# Editing a nanobody against a mannitol phosphotransferase component

The target is the mannitol-specific phosphotransferase enzyme IIA component from Actinomycetes.

Target sequence: MTATVLTTDRIVLDGTARTRDEAIAEGARLLEAAGAVTSEYHAAMLAREELTSTFMGNHLAIPHGTNDAKDAIKASAMTIVRYAEPIDWDGDPVRVVAAIAGKNGEHMSVLSALALVFSDEEAVERLLVAPDAETVLAMLGDVNDAVAE

Starting nanobody, numbered sequentially along its chain: QVQLVESGGGMVQPGGSLRLSCAASGFFFLLFAMAWVRRAPGKGPEWVSTIAYLGGKTYYADSVKGRFTISRDNAKNTLYLQMNSLKPEDTALYYCARGPEPFEPYGGGEFAYWGQGTQVTVSS

Backbone model:
Amino acid sequence: MTATVLTTDRIVLDGTARTRDEAIAEGARLLEAAGAVTSEYHAAMLAREELTSTFMGNHLAIPHGTNDAKDAIKASAMTIVRYAEPIDWDGDPVRVVAAIAGKNGEHMSVLSALALVFSDEEAVERLLVAPDAETVLAMLGDVNDAVAE
Amino acid sequence: QVQLVESGGGMVQPGGSLRLSCAASGFFFLLFAMAWVRRAPGKGPEWVSTIAYLGGKTYYADSVKGRFTISRDNAKNTLYLQMNSLKPEDTALYYCARGPEPFEPYGGGEFAYWGQGTQVTVSS
């Protein structure tokens, strides 16, 4: 039994942001629309990004709030936004932004699945051209069950 | 439980090279930024280098930039430090370090987990 932190309605394959801060704002709005966070979380995500970049490598960034923003998190959730053009993430090219709100470690299995996909360059290419949100979710779902404890 | 085991230290003459390794276990390695920290005789810990989760972003202290290269092999849960053009001031006990939480920034001296260290001695 796995907490559902990522669903197809939280995956956007045609993101509209063009800058890092716009992409973080886009992720924050999706998390808020999902009922996962209060409006204060957006500022916490920006503050966290200023400490060190959340760029993981291979076009992936994982913006999330500072530790002291836990009161802004109502439920664990992840959103994924894909961009047709790379966003300049403090000098690194980002095409996938996974915005994360996590509590009680409920998000760790999906994060692990995401990291495993993005450690494989062929898998990244498949994700970047995936035709729909269901395909993206399927790529992450199998690993999610393996690490959900 | 988290375990970090450093190896690869030794004695080397100035200008020489060494490669340090750190075997990690007990956690999901690729979710953490990893670092090397060193402690010279009579001094406190000094941050040396940090590598991001997938290995695409690296950071170095000014004192080692251009001479040291941090890398990681996520399939083997292993962190490396290639040290070239070694100087006597690089003599120290070198520790592999991990922060307390996934994706948290490293600060100087505030690491939740580190190994027992491997000694590097650079002397003529």
């Amino acid at each position: 039994m796995t907490a559902t932190v990522l669903t197809t309605d939280r995956i956007v394959l045609d993101g509209t942001a063009r800058t890092r801060d716009e992409a973080i704002a886009e992720g924050a709005r999706l998390l808020e629309a999902a009922g996962a966070v209060t409006s204060e979380y957006h500022a916490a995500m920006l503050a966290r990004e200023e400490l060190t970049s959340t760029f993981m490598g291979n076009h992936l960034a994982i913006p999330h709030g500072t530790n002291d923003a836990k009161d802004a998190i109502k439920a664990s959730a992840m959103t994924i936004v894909r961009y047709a053009e790379p966003i300049d993430w403090d000098g690194d090219p980002v095409r996938v932004v996974a915005a994360i709100a996590g509590k009680n470690g409920e998000h760790m299995s999906v994060l692990s699945a995401l990291a495993l996909v993005f450690s494989d360059e062929e898998a990244v290419e498949r994700l970047l051209v995936a035709p729909d949100a269901e395909t993206v979710l399927a790529m992450l779902g199998d690993v999610n069950d393996a690490v959900a404890e | 439980q988290v375990q970090l085991v450093e190896s690869g230290g030794g004695m080397v003459q100035p200008g020489g090279s060494l490669r340090l390794s750190c075997a990690a276990s007990g956690f999901f390695f690729l979710l953490f930024a990893m670092a090397w920290v060193r402690r010279a005789p009579g001094k406190g810990p000094e941050w040396v280098s940090t590598i991001a989760y997938l290995g695409g972003k690296t950071y170095y202290a000014d004192s080692v930039k251009g001479r040291f290269t941090i890398s990681r092999d996520n399939a083997k849960n292993t962190l490396y430090l290639q040290m070239n053009s070694l100087k006597p001031e690089d003599t120290a006990l070198y520790y592999c370090a991990r922060g307390p939480e996934p994706f948290e920034p490293y600060g100087g001296g505030e690491f939740a987990y580190w190994g027992q260290g491997t000694q590097v001695t650079v002397s003529s």

Every structure and binding outcome here is a prediction from a modeled interface, not a measurement.

## CDR2 and CDR3 at the target's loops

Round 1 makes Leu54→Ile in the binder's CDR2 loop and Pro102→Ile in CDR3. The variant probably binds more strongly than the start and becomes the parent, the design that further edits build on.

Ile54 keeps leucine's backbone hydrogen bond with target Met56. Where Pro102 rested on target Met108, Ile102 nestles against Thr54, Met56 and Ile62, and its backbone hydrogen-bonds to Arg48 and His64. Removing proline's rigid ring may let CDR3 settle differently, though either edit could contribute.

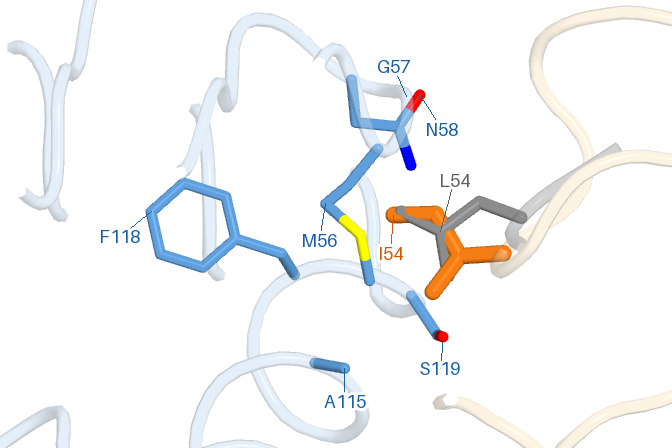
Leu54→Ile, with the old side chain in gray, the new one in orange, and target residues including Met56, Ala115 and Phe118 in blue. Dashes in these pictures mark polar contacts in a single prediction; the text counts only contacts that most of the models share.

## CDR1 and CDR3 along the Ser112 helix

Round 2 pairs Leu30→Ile in CDR1 with Phe103→Val in CDR3. Predicted affinity turns out higher, and both edits carry forward.

Ile30 retains contact with target Ala115 and Leu116 and adds Ser112. Val103 gives up much of phenylalanine's packing, but stays on target Met108, and its backbone now hydrogen-bonds to His64 instead of Asn67. Backbone placement may matter more here than bulk.

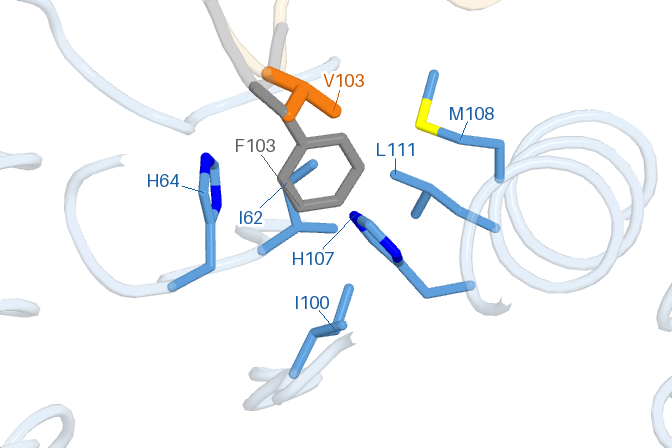
Phe103→Val beside target His64, His107, Met108 and Leu111.

Round 3 tries Phe32→Tyr in CDR1. The forecast is little change in affinity, so the parent stays. Neither ring makes lasting contact with the target, which leaves the added hydroxyl no obvious partner there.

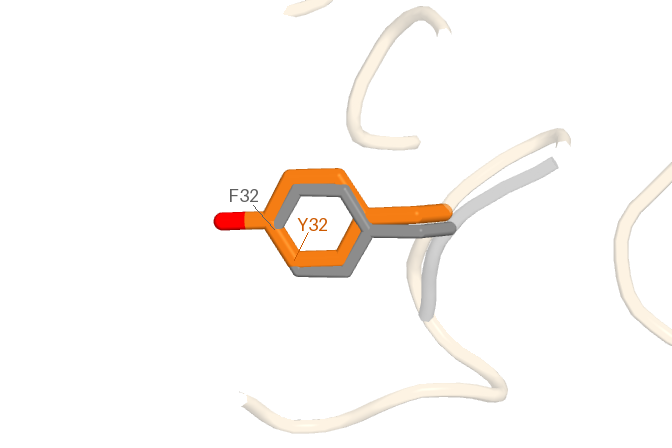
Phe32→Tyr, with no target residue close enough to draw.

Round 4 combines Phe28→Tyr and Phe32→Tyr with Gly56→Thr in CDR2. This variant is expected to bind more strongly and becomes the parent.

Tyr28 lies against target Met108, Ser109 and Ser112, just as phenylalanine did. Tyr32 still has no stable contact, and Thr56 only grazes target Gly57 and Asn58. Elsewhere, binder Lys57 picks up target Phe55, and binder Glu104 hydrogen-bonds to Asn67. The benefit may be indirect, and no single edit can claim it.

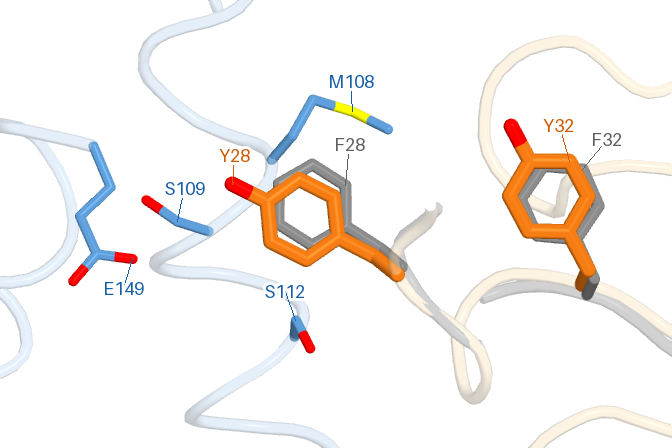
Phe28→Tyr and Phe32→Tyr, shown with target Met108, Ser109 and Ser112.

## Around target Met56

Round 5 makes Tyr53→Met and Lys57→Arg in CDR2. Modeled affinity comes out far lower, and both are dropped.

Arg57 preserves lysine's salt bridge to target Asp92 and its contact with Phe55. Met53, however, only brushes target Met56, where tyrosine sat firmly, and binder Ile54 loses its backbone bond to that residue. CDR3 sheds some packing too. The aromatic ring may brace this region, although the pair leaves the cause uncertain.

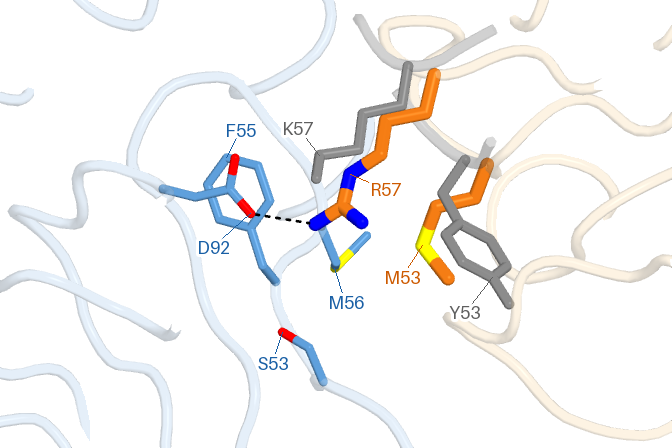
Tyr53→Met and Lys57→Arg near target Phe55, Met56 and Asp92.

Round 6 tests Glu101→His and Ile102→Val in CDR3. The prediction flags a loss of affinity, and the parent stands.

His101 leans on target Met108, which glutamate hardly reached. Val102 keeps the backbone bond to target Arg48 and the contacts with Met56 and Ile62, but lets go of Thr54. Valine is one carbon smaller than isoleucine, so it may underfill this site.

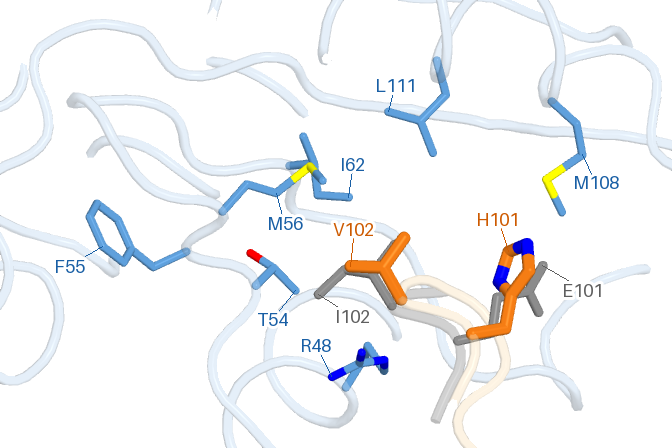
Glu101→His and Ile102→Val with target Thr54, Met56, Ile62 and Met108.

Round 7 brings Tyr53→Val and Ile102→Leu. The variant is predicted to bind far less strongly and is set aside.

Val53 still touches target Met56. Leu102 holds its backbone bond to target Arg48 but comes away from Thr54, Met56 and Ile62, while binder Val103 and Glu104 lose hydrogen bonds. Leucine's different branching, the missing ring at position 53, or both may unsettle CDR3.

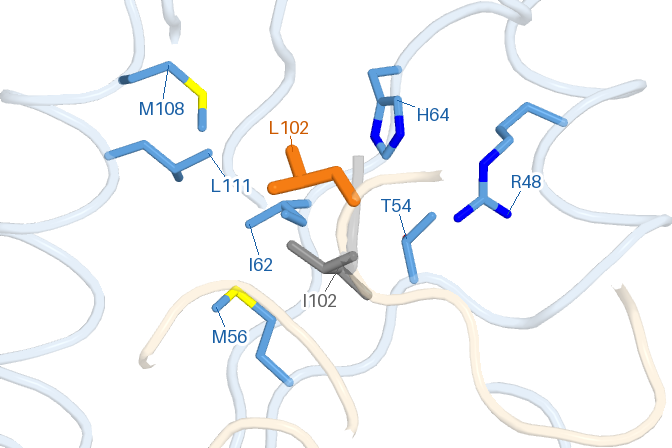
Ile102→Leu among target Arg48, Thr54, Met56 and Ile62.

## CDR1 and CDR2, from the helix to the loop

Round 8 makes a single edit, Ile30→Gln. Computed affinity turns out higher, and Gln30 joins the parent.

Isoleucine offered only nonpolar contact to target Ser112, Ala115 and Leu116. Glutamine leaves Leu116 and keeps Ala115, while hydrogen-bonding to both the side chain and backbone of Ser112. Its amide seems to suit this polar spot on the helix. The binder's framework residue Asn74 also comes to rest on target Ser119.

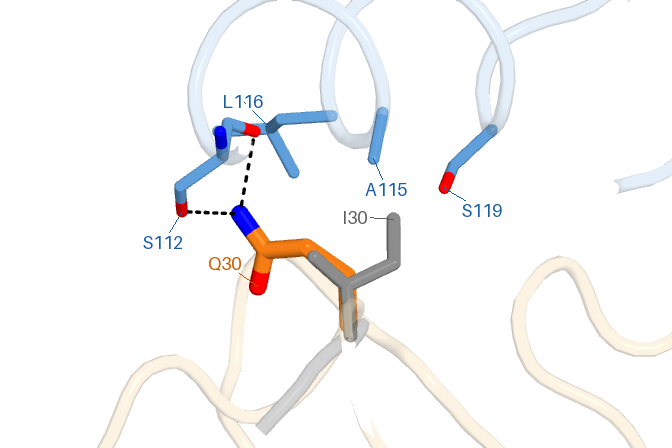
Ile30→Gln beside target Ser112, Ala115, Leu116 and Ser119.

Round 9 introduces Tyr28→Gln, Leu31→Ser and Ile54→Tyr. The forecast is a large affinity loss, so none is kept.

In the parent, Tyr28 and Leu31 cover the target helix around Ser112, and Ile54 sits between the Met56 loop and Phe118. The variant cannot be placed reliably on the target, so its contacts are unknown. Lost helix packing and crowding by Tyr54 are only plausible guesses.

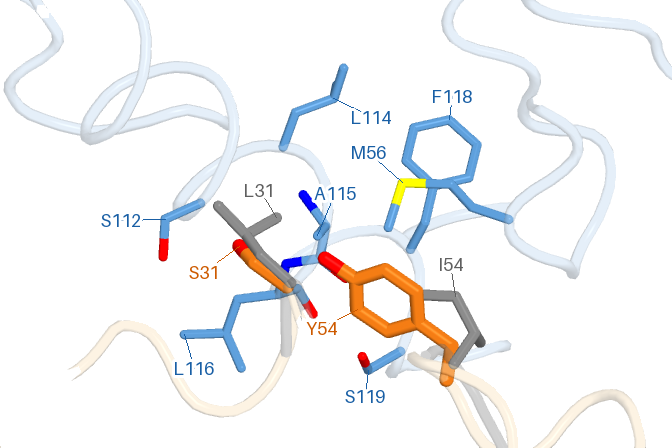
Ile54→Tyr and Leu31→Ser laid onto the parent's pose, near target Met56, Ser112, Ala115 and Phe118.

Round 10 tries Tyr53→Ser and Thr56→Asn. This variant is expected to bind much less strongly, leaving the parent in place.

Asn56 meets target Gly57 more fully than threonine did, but the small Ser53 scarcely reaches target Met56. CDR3 also loses contacts with target Arg48 and Asn67. Again, removing the ring at position 53 coincides with disruption beyond its own loop.

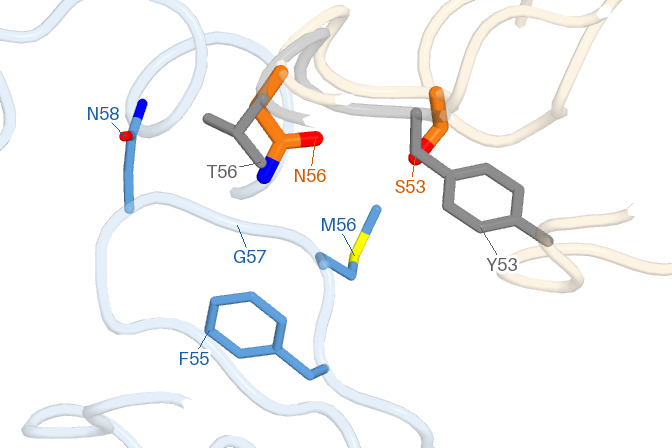
Tyr53→Ser and Thr56→Asn along target Phe55, Met56, Gly57 and Asn58.

## CDR3 at Arg48 and His64

Round 11 makes Val103→Phe and Pro105→Ala. Predicted affinity comes out lower, and neither edit stays.

Phe103 presses against target His64, Ile100, His107 and Leu111, but lacks valine's backbone bonds to Arg48 and His64. Ala105 only skims target Arg48, where proline was seated. The added packing apparently fails to make up for the lost interactions.

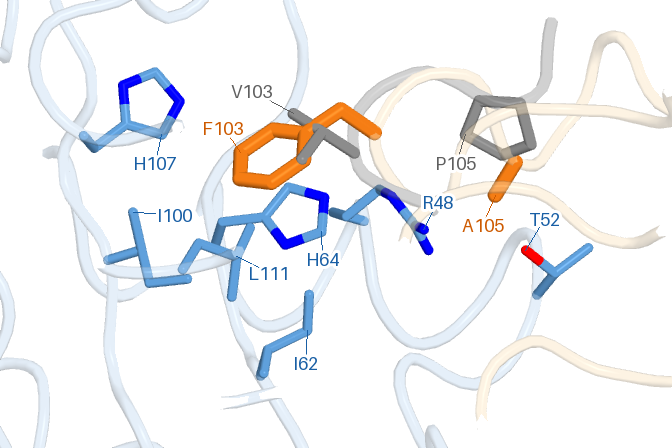
Val103→Phe and Pro105→Ala with target Arg48, His64, His107 and Leu111.

Round 12 pairs Val103→Gly with Tyr106→Ser. The model flags a drop in affinity, so the parent is unchanged.

Gly103 loses the backbone bonds to target Arg48 and His64, perhaps because glycine leaves the loop too flexible. Tyr106 hydrogen-bonded to target Arg48 and lay against Leu51, whereas serine finds no lasting partner. Either change could account for the result.

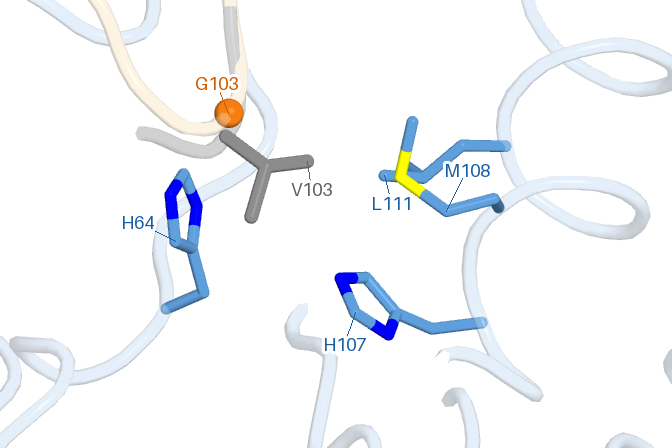
Val103→Gly near target His64, His107, Met108 and Leu111.

## The isoleucines against Met56

Round 13 tests Ile54→Val and Ile102→Leu. The variant is predicted to bind far less strongly and is discarded.

Val54 keeps target Met56, Gly57 and Phe118 but loses Asn58 and Ser119, and binder Glu104 leaves Asn67. Leu102 retains isoleucine's contacts this time, so the lost packing in round 7 is not inevitable for leucine. Precise shape may matter, but the contacts do not fully explain so large a drop.

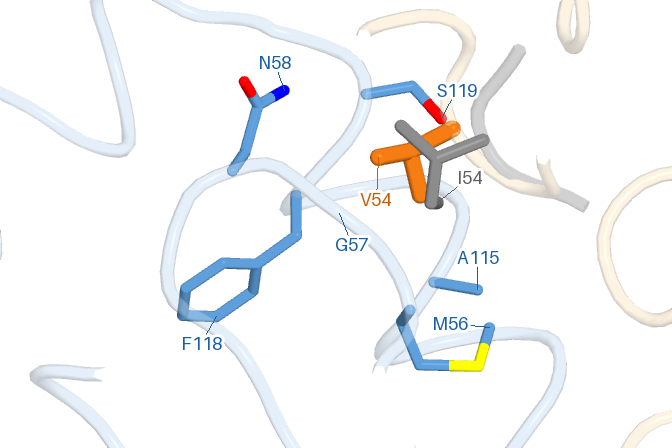
Ile54→Val among target Met56, Asn58, Phe118 and Ser119.

## Polar partners of CDR2 and CDR3

Round 14 makes Pro105→Gln alone. Modeled affinity turns out lower, and proline stays.

Gln105 keeps contact with target Arg48, adds Leu51 and Thr66, and hydrogen-bonds to Asn67. Meanwhile, binder Val103 loses its backbone bonds to target Arg48 and His64, and binder Glu104 slips off Asn67. Proline may hold a loop shape that is worth more than glutamine's new contacts.

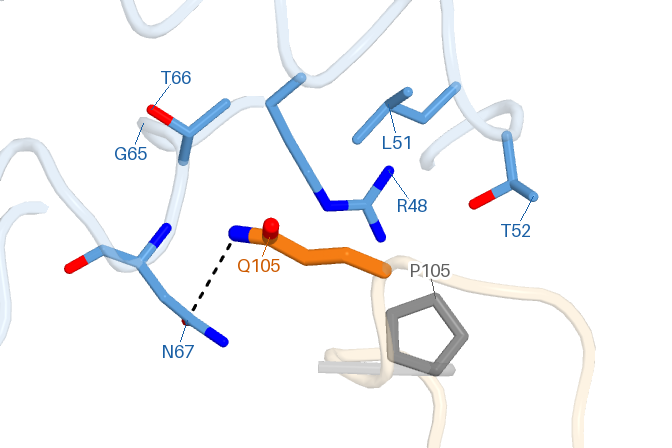
Pro105→Gln beside target Arg48, Leu51, Thr66 and Asn67.

Round 15 tries Lys57→Arg by itself. The forecast is about the same affinity, and the parent keeps lysine.

Arginine loses the contact with target Phe55 but maintains the salt bridge to Asp92, so either positive side chain seems to serve. That points to Tyr53→Met as the likelier cause of the loss in round 5, although the parent has since changed at position 30.

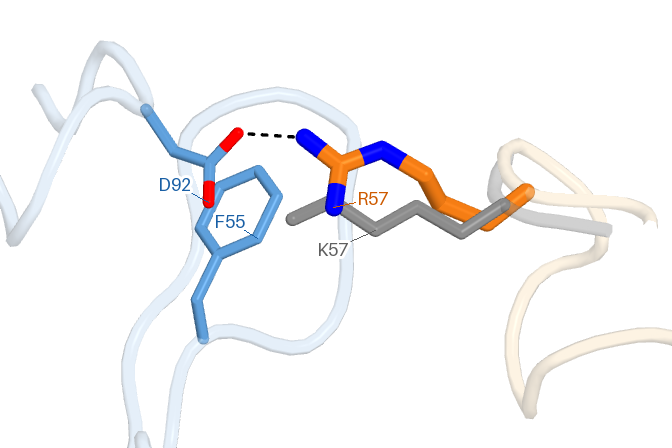
Lys57→Arg with target Phe55 and Asp92.

Round 16 combines Ile102→Pro and Glu104→Ser. The variant is expected to bind much less strongly, and both edits are dropped.

Pro102 gives up the packing against target Thr54, Met56 and Ile62, along with the backbone bond to Arg48. Ser104 loses glutamate's contact with target Asn67, and binder Val103 no longer bonds to His64. As in round 1, proline seems a poor fit at 102, though serine may share the blame.

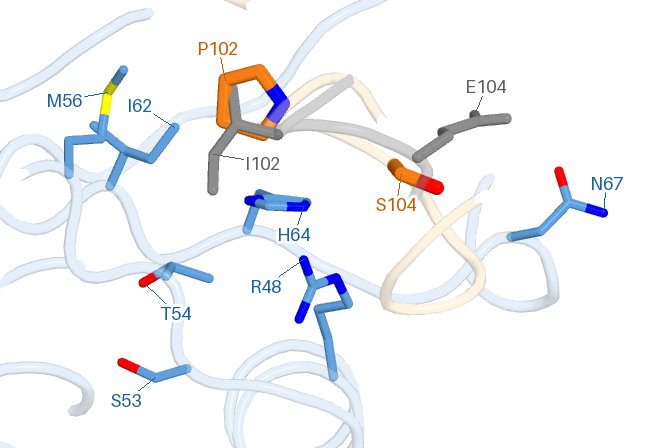
Ile102→Pro and Glu104→Ser near target Arg48, Thr54, His64 and Asn67.

Round 17 makes Phe27→Arg in CDR1 and Val103→Ser in CDR3. Computed affinity comes out lower, so the parent stands.

Neither residue at position 27 engages the target consistently. Ser103 keeps the backbone bond to target His64 and adds a hydrogen bond to His107, but loses the one to Arg48. Binder Glu104 again leaves Asn67. Serine may position the loop less well than valine, though an indirect effect of Arg27 remains possible.

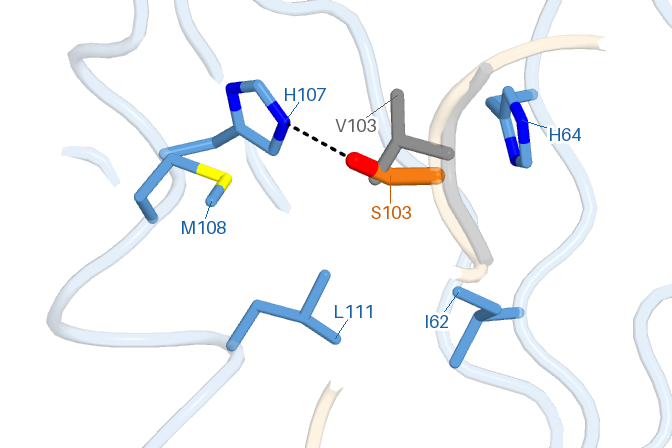
Val103→Ser beside target His64, His107 and Met108.

## The whole interface

The best design is the parent from round 8, which has a confidently modeled interface and is predicted to bind far more strongly than the start. Its net edits are Phe28→Tyr, Leu30→Gln, Phe32→Tyr, Leu54→Ile, Gly56→Thr, Pro102→Ile and Phe103→Val.

Final sequence: QVQLVESGGGMVQPGGSLRLSCAASGFYFQLYAMAWVRRAPGKGPEWVSTIAYIGTKTYYADSVKGRFTISRDNAKNTLYLQMNSLKPEDTALYYCARGPEIVEPYGGGEFAYWGQGTQVTVSS

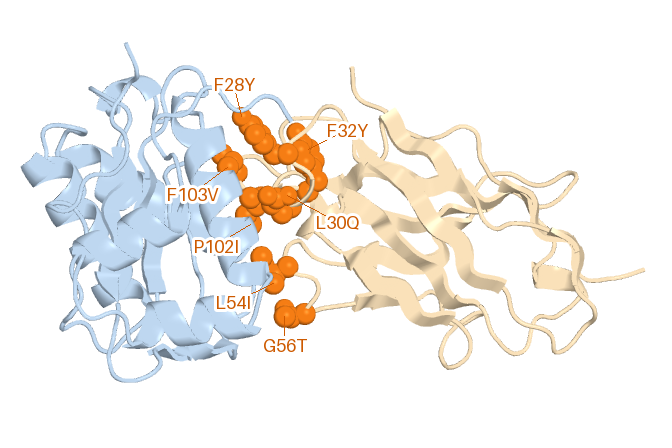
The final complex, with the target in pale blue, the binder in pale orange and side chains that differ from the start as orange spheres.

The predictions favor a binder that surrounds target Met56 with closely fitting side chains: an aromatic Tyr53 and isoleucines at 54 and 102. Nearby, lysine or arginine at binder position 57 pairs with target Asp92. Along the target helix, they favor packing from Tyr28 and Leu31, with a polar Gln30 to hydrogen-bond to Ser112.

In CDR3, the predictions favor a loop that presents its backbone to target Arg48 and His64. Compact, branched Val103 and rigid Pro105 appear to support that shape, while Glu104 meets target Asn67 and Tyr106 meets Arg48 and Leu51.

They argue against removing the ring at binder position 53, exchanging those isoleucines even for close relatives, shrinking Tyr106, or putting phenylalanine, glycine or serine at 103, although this evidence comes from combined edits. The most direct warning comes from Pro105→Gln: avoid gaining side-chain contacts at the expense of CDR3's backbone hydrogen bonds.